# Residue replacements in a minibinder against a TetR-family regulator

A lone tryptophan, set in a loop just after two glycines, marked the binding site on the target, a TetR-family transcriptional regulator from Alphaproteobacteria. A 64-residue minibinder faced this site mainly through its second and third helices. Every structure here, and every gain, loss or tie, was computed rather than measured.

Target sequence: MRQKKSENQPEASSARRRLLDAATRLFYEGGIHAVGIDRIIAEAGVAKATFYNHFPSKDDLVVAYLEEIDRLGRAAVAALPKQPPRKAISAIMGRISEAVTAGGWRGCPFLNAAAEYPDPASPVRQAIDARRAWYHDSLENLLAEDGDPAPSVTASLLVALSDGLLESAYLDGAESVPALVREAVARLLDRR

Starting binder: MSEEEAEEYMREAEEIIKNPKISYFKRFTLRFAKDNVAENPKARELVEELIERARERLERERRR

Predicted starting complex, target first:
Amino acid sequence: MRQKKSENQPEASSARRRLLDAATRLFYEGGIHAVGIDRIIAEAGVAKATFYNHFPSKDDLVVAYLEEIDRLGRAAVAALPKQPPRKAISAIMGRISEAVTAGGWRGCPFLNAAAEYPDPASPVRQAIDARRAWYHDSLENLLAEDGDPAPSVTASLLVALSDGLLESAYLDGAESVPALVREAVARLLDRR
Amino acid sequence: MSEEEAEEYMREAEEIIKNPKISYFKRFTLRFAKDNVAENPKARELVEELIERARERLERERRR
Repeated sequence: MRQKKSENQPEASSARRRLLDAATRLFYEGGIHAVGIDRIIAEAGVAKATFYNHFPSKDDLVVAYLEEIDRLGRAAVAALPKQPPRKAISAIMGRISEAVTAGGWRGCPFLNAAAEYPDPASPVRQAIDARRAWYHDSLENLLAEDGDPAPSVTASLLVALSDGLLESAYLDGAESVPALVREAVARLLDRR
Repeated sequence: MSEEEAEEYMREAEEIIKNPKISYFKRFTLRFAKDNVAENPKARELVEELIERARERLERERRR
């Protein structure tokens, strides 16, 4: 006789999802260290024991938070129309414009988290590094397809530009960012 | 999905995008992906997922 499927499917999935949803809002808006487990479990409507069944530590939840944002970002890029590499680069960089003008922009969640986790070996930093590597490598591959003579260098410049525009939008306002994104991409890709 | 269901999904997406109880990243991702639904099945799948998650979140809020 076959064993039943996992008995944790409905309740465990729902509770884990509620914790992750709470973290995604609270950590981003309020900062990670400023938001304790008690605030998260209250927002999620779960007991503290339930929290520890899903996340052995707060840092495990922080990693899950960053990985969910990364998953959403990768899914959004995969959702773009198929297009030539130059247009794909422009579309990926155009996500910056959409993010900073959507309302509620509080800076790059990965850069914000890195400021709170100075140890480069921590699992939180490793999750940040994985997202940043994916972003760099995605741009580098498209630049190589587009015939860029130094795709890794050009990708690194685009990543630095992205970081700067995302932070500037938070600190200085987002109104000019869409035009700056377009102009910077044009200047970097046209001088090739 | 019927054309009526698709139109209802898009109307619901617009309401979710404006709802501050839904996290910024879900609202932004939905705003971004909905414009590609006609051209990319992955955009449709992402939009449907995000709407489903938002429904669950808002249902919990009503029960408090």

Each trial made replacements in the best binder so far, called the template.

## Trial 1: S23→Y, R60→K

With S23→Y and R60→K, predicted affinity fell sharply. Binder loop residue S23 had rested against target T24, while R60 in helix 3 had formed a salt bridge with target D21. The variant could not be placed reliably, so crowding by tyrosine and weaker pairing by lysine remained only possible explanations.

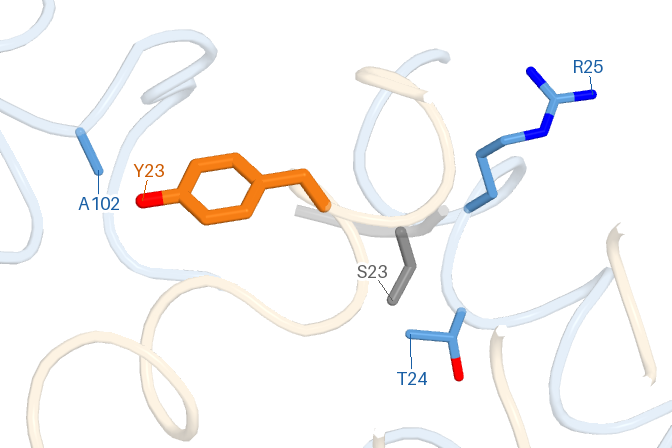
S23→Y near target T24, R25 and A102, with the variant overlaid on the template's pose (old side chain gray, new orange, target residues blue). Only one of the repeated predictions is pictured each time, with dashes for its possible hydrogen bonds; the text follows the consensus of the predictions, so the two can differ.

## Trial 2: K26→I, N40→E

The pair K26→I and N40→E was computed to be favorable and entered the template. In helix 2, I26 gave up lysine's salt bridge to target D21. In the following loop, E40 lay against target P81, whereas asparagine had hydrogen-bonded to the backbone of target A78, A79 and L80. Binder R53 gained salt bridges to target D21 and E68, which may have outweighed these losses and that of binder R60's bridge.

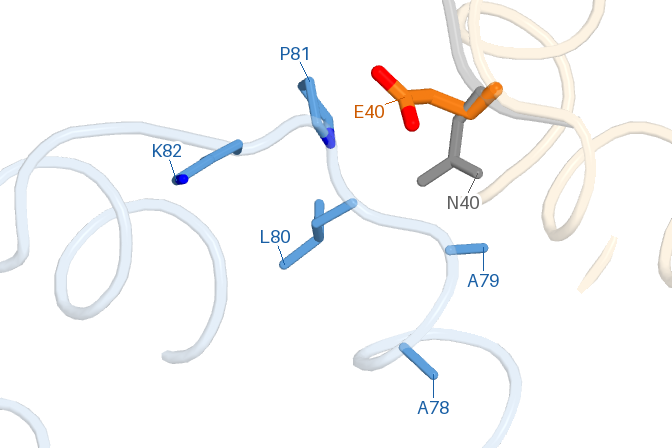
N40→E beside the target stretch from A78 to K82.

## Trial 3: R31→K, R57→E

Predicted binding was improved by R31→K and R57→E, and both were kept. In helix 2, R31 had simply touched target A102; lysine added a salt bridge to target E98 and hydrogen bonds to target T101. In helix 3, E57 lost arginine's bridge to target E43 and approached the like-charged target D21, although binder R60 regained its bridge there. The new polar contacts plausibly paid for that repulsion.

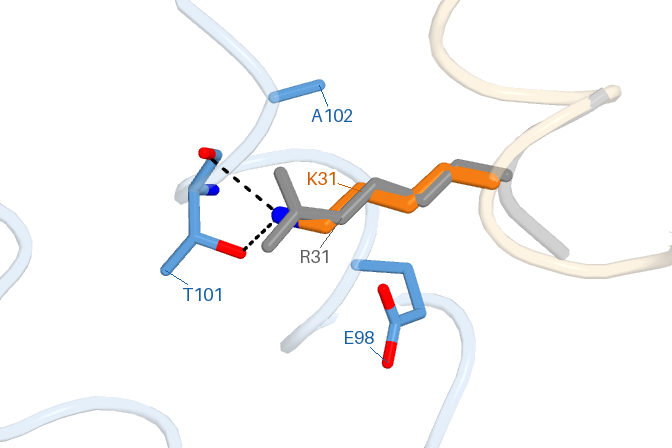
R31→K with target E98, T101 and A102.

## Trial 4: F32→W, L46→I

The variant carrying F32→W and L46→I came out behind in the prediction. In helix 2, W32 kept phenylalanine's contacts with target A76, L80 and R95 and also reached target E98, which lost its bridge to binder K31. In helix 3, I46 held target A75 but lost A76. The larger ring may have disturbed its neighbors, though either replacement could have been responsible.

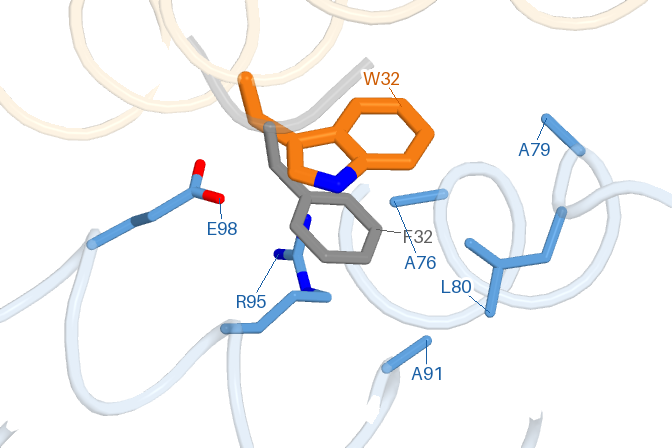
F32→W among target A76, L80, R95 and E98.

## Trial 5: K21→D, R27→M, A43→S, E49→D

Together, K21→D, R27→M, A43→S and E49→D were expected to reduce affinity greatly. No dependable pose emerged. Binder K21 and A43 had only grazed the target, but R27 had hydrogen-bonded to the backbone of target A102 and G103, and E49 had paired with target R71. Methionine's side chain cannot donate those bonds, and aspartate may have been too short for the pairing.

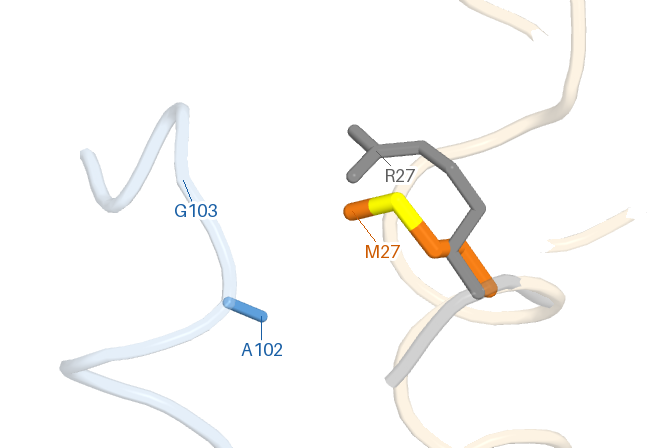
R27→M beside target A102 and G103.

## Trial 6: F28→V, E52→R, A54→G, R55→E

Predicted affinity rose with F28→V, E52→R, A54→G and R55→E, and this variant became the template. In helix 2, F28 had lain against target R95, E98 and A99; the smaller valine exchanged target R95 for A102. The other three positions, all in helix 3, made no lasting target contact before or after. Valine may have fitted this surface better, but indirect effects of its companions could not be excluded.

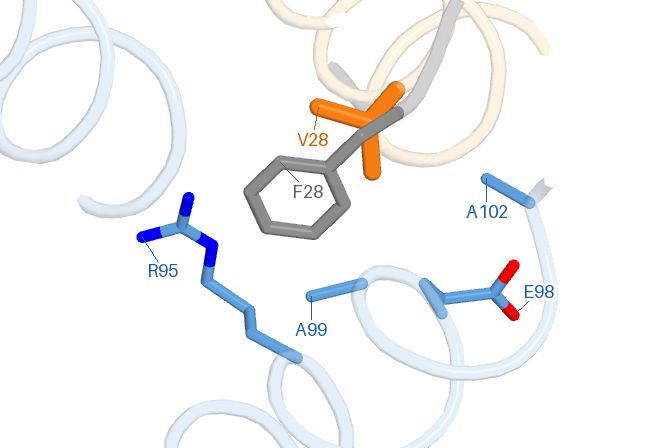
F28→V with target R95, E98, A99 and A102.

## Trial 7: L46→Y, E57→I, R60→M, E61→N

The set L46→Y, E57→I, R60→M and E61→N was computed to be strongly unfavorable. Along helix 3, I57 and M60 still touched the target but forfeited salt bridges to its R25 and D21, respectively. Binder Y46 lost target A76, while N61 removed a repulsion with target E43. Nonpolar contact seemed a poor substitute for charge pairing on this patch.

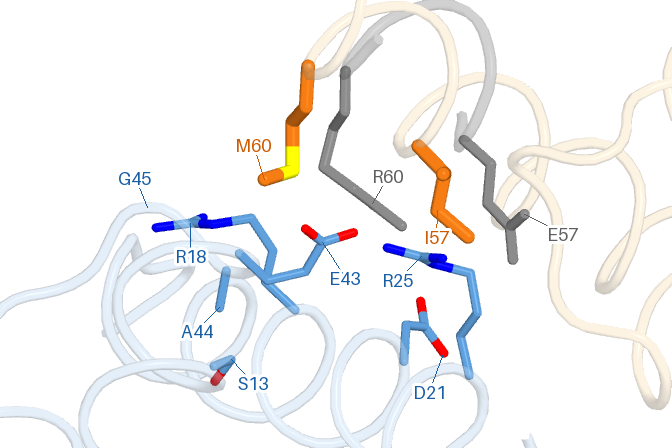
R60→M and E57→I near target S13, R18, D21, R25 and A44.

## Trial 8: F25→M, N36→Y, E56→Y, R63→K

Predicted binding was reduced by F25→M, N36→Y, E56→Y and R63→K. In helix 2, M25 met the same target residues as phenylalanine: T24, Y28, I69 and P109. Binder Y36 settled against target L80 and P81, Y56 shifted from target A12 to R18, and position 63 stayed out of contact. Binder R60 lost its bridge to target D21, which, like the missing aromatic ring, may have contributed.

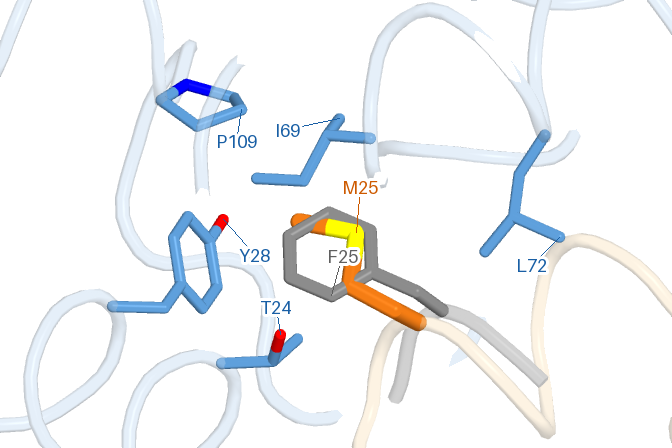
F25→M among target T24, Y28, I69, L72 and P109.

## Trial 9: F32→N, R52→Q

After F32→N and R52→Q, predicted binding was essentially unchanged, and the template was retained. Binder N32 only brushed the surface around target A76 and R95 that phenylalanine had covered, and position 52 still had no stable partner. The contacts did not explain why losing the ring cost so little.

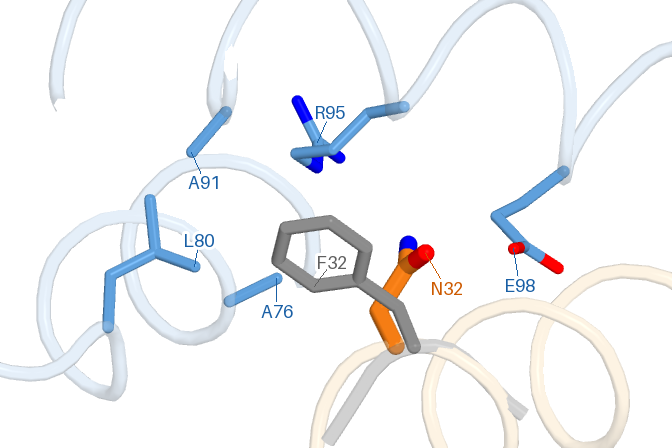
F32→N with target A76, L80, R95 and E98.

## Trial 10: E49→F, E57→W

Introducing E49→F and E57→W made predicted affinity fall steeply. These helix 3 glutamates had formed salt bridges with target R71 and R25, respectively, despite sitting near target acids. The variant had no trustworthy placement, but the result suggested that the charge pairs were worth more than added aromatic surface.

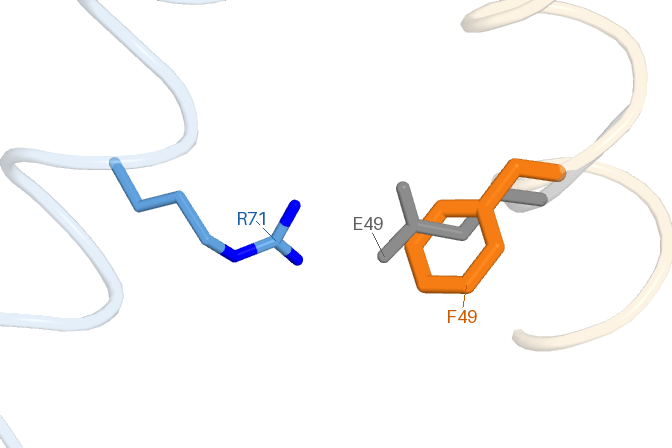
E49→F beside target R71, with the variant overlaid on the template's pose.

## Trial 11: F25→L, E40→I

The replacements F25→L and E40→I were expected to reduce affinity. Binder L25 kept target T24 and I69 and gained L72, but no longer reached target Y28 or P109. In the loop, I40 stayed on target P81 while trading L80 for A79. As with methionine earlier, an aliphatic side chain at binder position 25 may have filled the space less well than a flat ring.

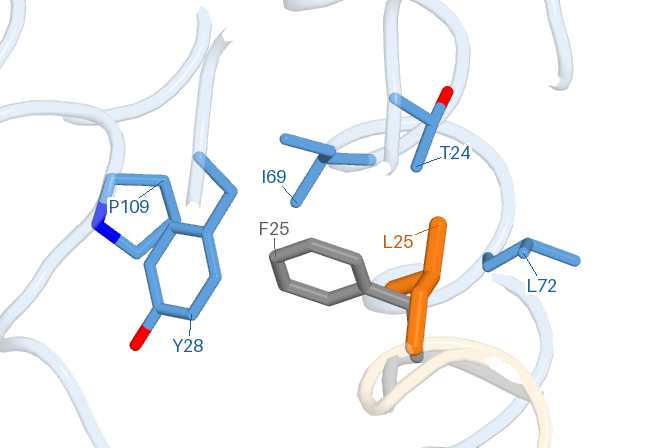
F25→L among target T24, Y28, I69, L72 and P109.

## Trial 12: K21→L, F25→L, E49→F, R52→H

A variant with K21→L, F25→L, E49→F and R52→H came out far behind in the prediction. Its pose was too uncertain to interpret. In the template, loop residue K21 had bonded through its backbone to target R25, and binder R52 had lacked a partner. Removing both binder F25's ring and E49's bridge to target R71 was a plausible cause.

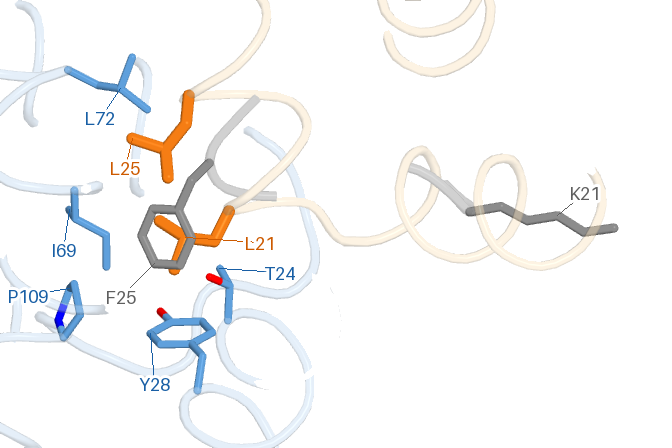
F25→L and K21→L, shown with target T24, Y28, I69 and P109.

## Trial 13: E8→K, Y24→M, K42→P, E49→R

Predicted binding was greatly reduced with E8→K, Y24→M, K42→P and E49→R. In helix 2, Y24 had nestled against target Y28, A99, G104 and W105 and hydrogen-bonded to the A99 backbone. Methionine still touched the two aromatics but lost that bond. Binder K8, in helix 1, let go of target M1 and R2, and R49 could not pair with target R71. Binder P42 lost target A78 and may also have distorted helix 3.

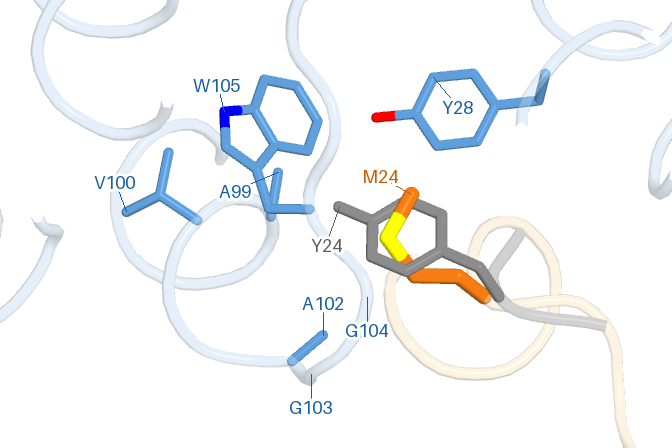
Y24→M with target Y28, A99, A102, G104 and W105.

## Trial 14: E12→V, V28→R

The combination of E12→V and V28→R was computed to be unfavorable. In helix 1, V12 lost glutamate's salt bridge to target R2. Binder R28 kept target A99, lost E98 and A102, and brought positive charge close to target R95. Both replacements therefore appeared to worsen the electrostatic match.

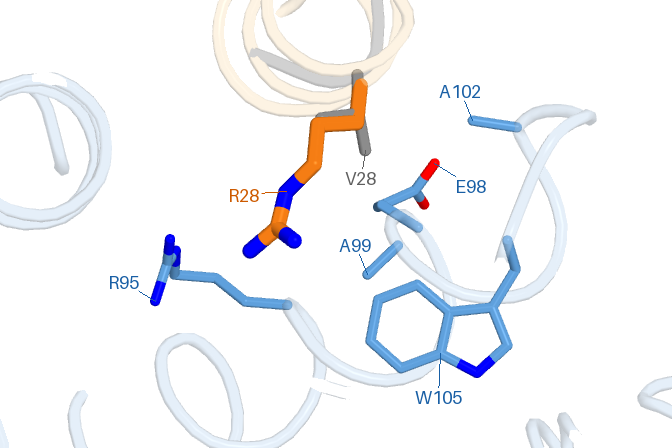
V28→R near target R95, E98, A99, A102 and W105.

## Trial 15: K31→R, F32→R, L46→I, E49→F

With K31→R, F32→R, L46→I and E49→F, predicted affinity fell far below the template's. No reliable arrangement of the complex was found. Binder F49 could not maintain the bridge to target R71, and R32 may have been repelled by target R95. The binder's hold on target E98 through position 31, and on target A76 through position 46, may also have suffered.

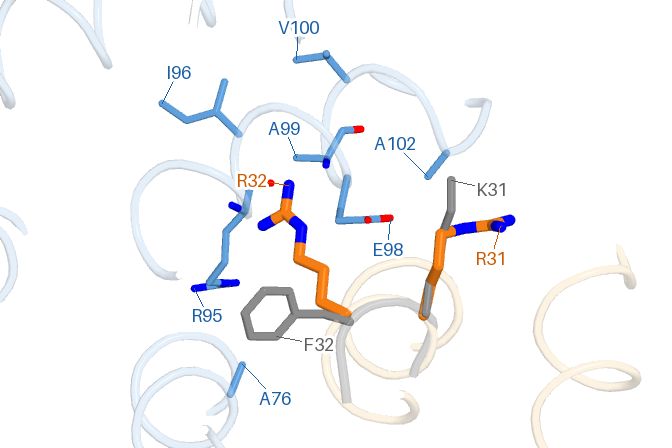
F32→R and K31→R near target A76, R95 and E98, with the variant overlaid on the template's pose.

## Trial 16: Y9→L, V28→F, N36→I, E40→N

Jointly, Y9→L, V28→F, N36→I and E40→N were expected to reduce affinity markedly. In helix 1, L9 lost tyrosine's contact with target R2. Binder F28 returned to target R95, I36 pressed closer to target A79 through P81, and N40 recovered hydrogen bonds to the backbone of target A79 and L80. The contacts did not readily explain so large a drop, though two replacements reversed parts of earlier improvements.

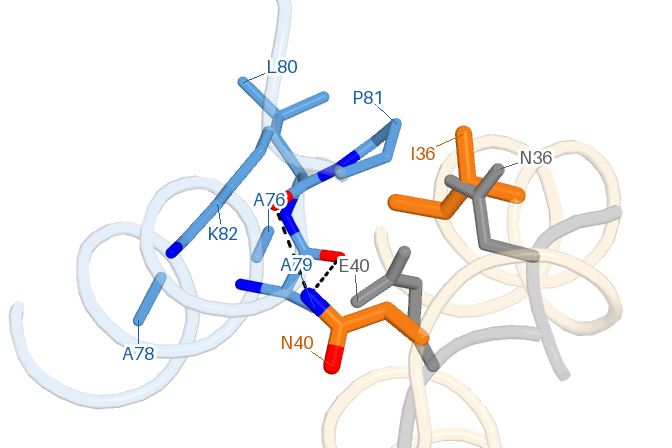
E40→N and N36→I beside target A78, A79, L80 and P81.

## The final design

The template from trial 6 was the best overall and came out far ahead of the start in the prediction. It carried K26→I, F28→V, R31→K, N40→E, E52→R, A54→G, R55→E and R57→E.

Final binder: MSEEEAEEYMREAEEIIKNPKISYFIRVTLKFAKDNVAEEPKARELVEELIRRGEEELERERRR

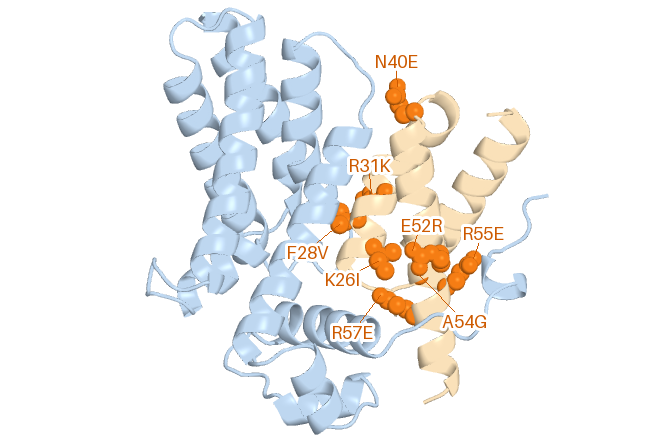
The final complex, with the target pale blue, the binder pale orange and side chains differing from the start as orange spheres.

## What the target wanted from a binder

Because replacements always came in groups, preferences at single positions remained inferences. On binder helix 2, the predictions favored Y24 against target W105, F25 against target Y28 and P109, and a compact V28 beside target A99. Around these lay polar partners: binder R27 for the backbone of target A102 and G103, and K31 for target E98. Binder position 32 tolerated asparagine, whereas variants with tryptophan or arginine fell behind.

Elsewhere on the binder, the predictions favored E40 beside target P81, L46 on target A75 and A76, and helix 1 glutamates near target R2. Helix 3 did best with complementary charges: E49 for target R71, E57 for target R25, and R53 and R60 for target D21. The changes to avoid were aliphatic substitutes for binder Y24 or F25, positive charge beside target R95, and hydrophobic replacements of salt-bridging residues. Above all, every variant that replaced binder E49 was computed to be strongly unfavorable.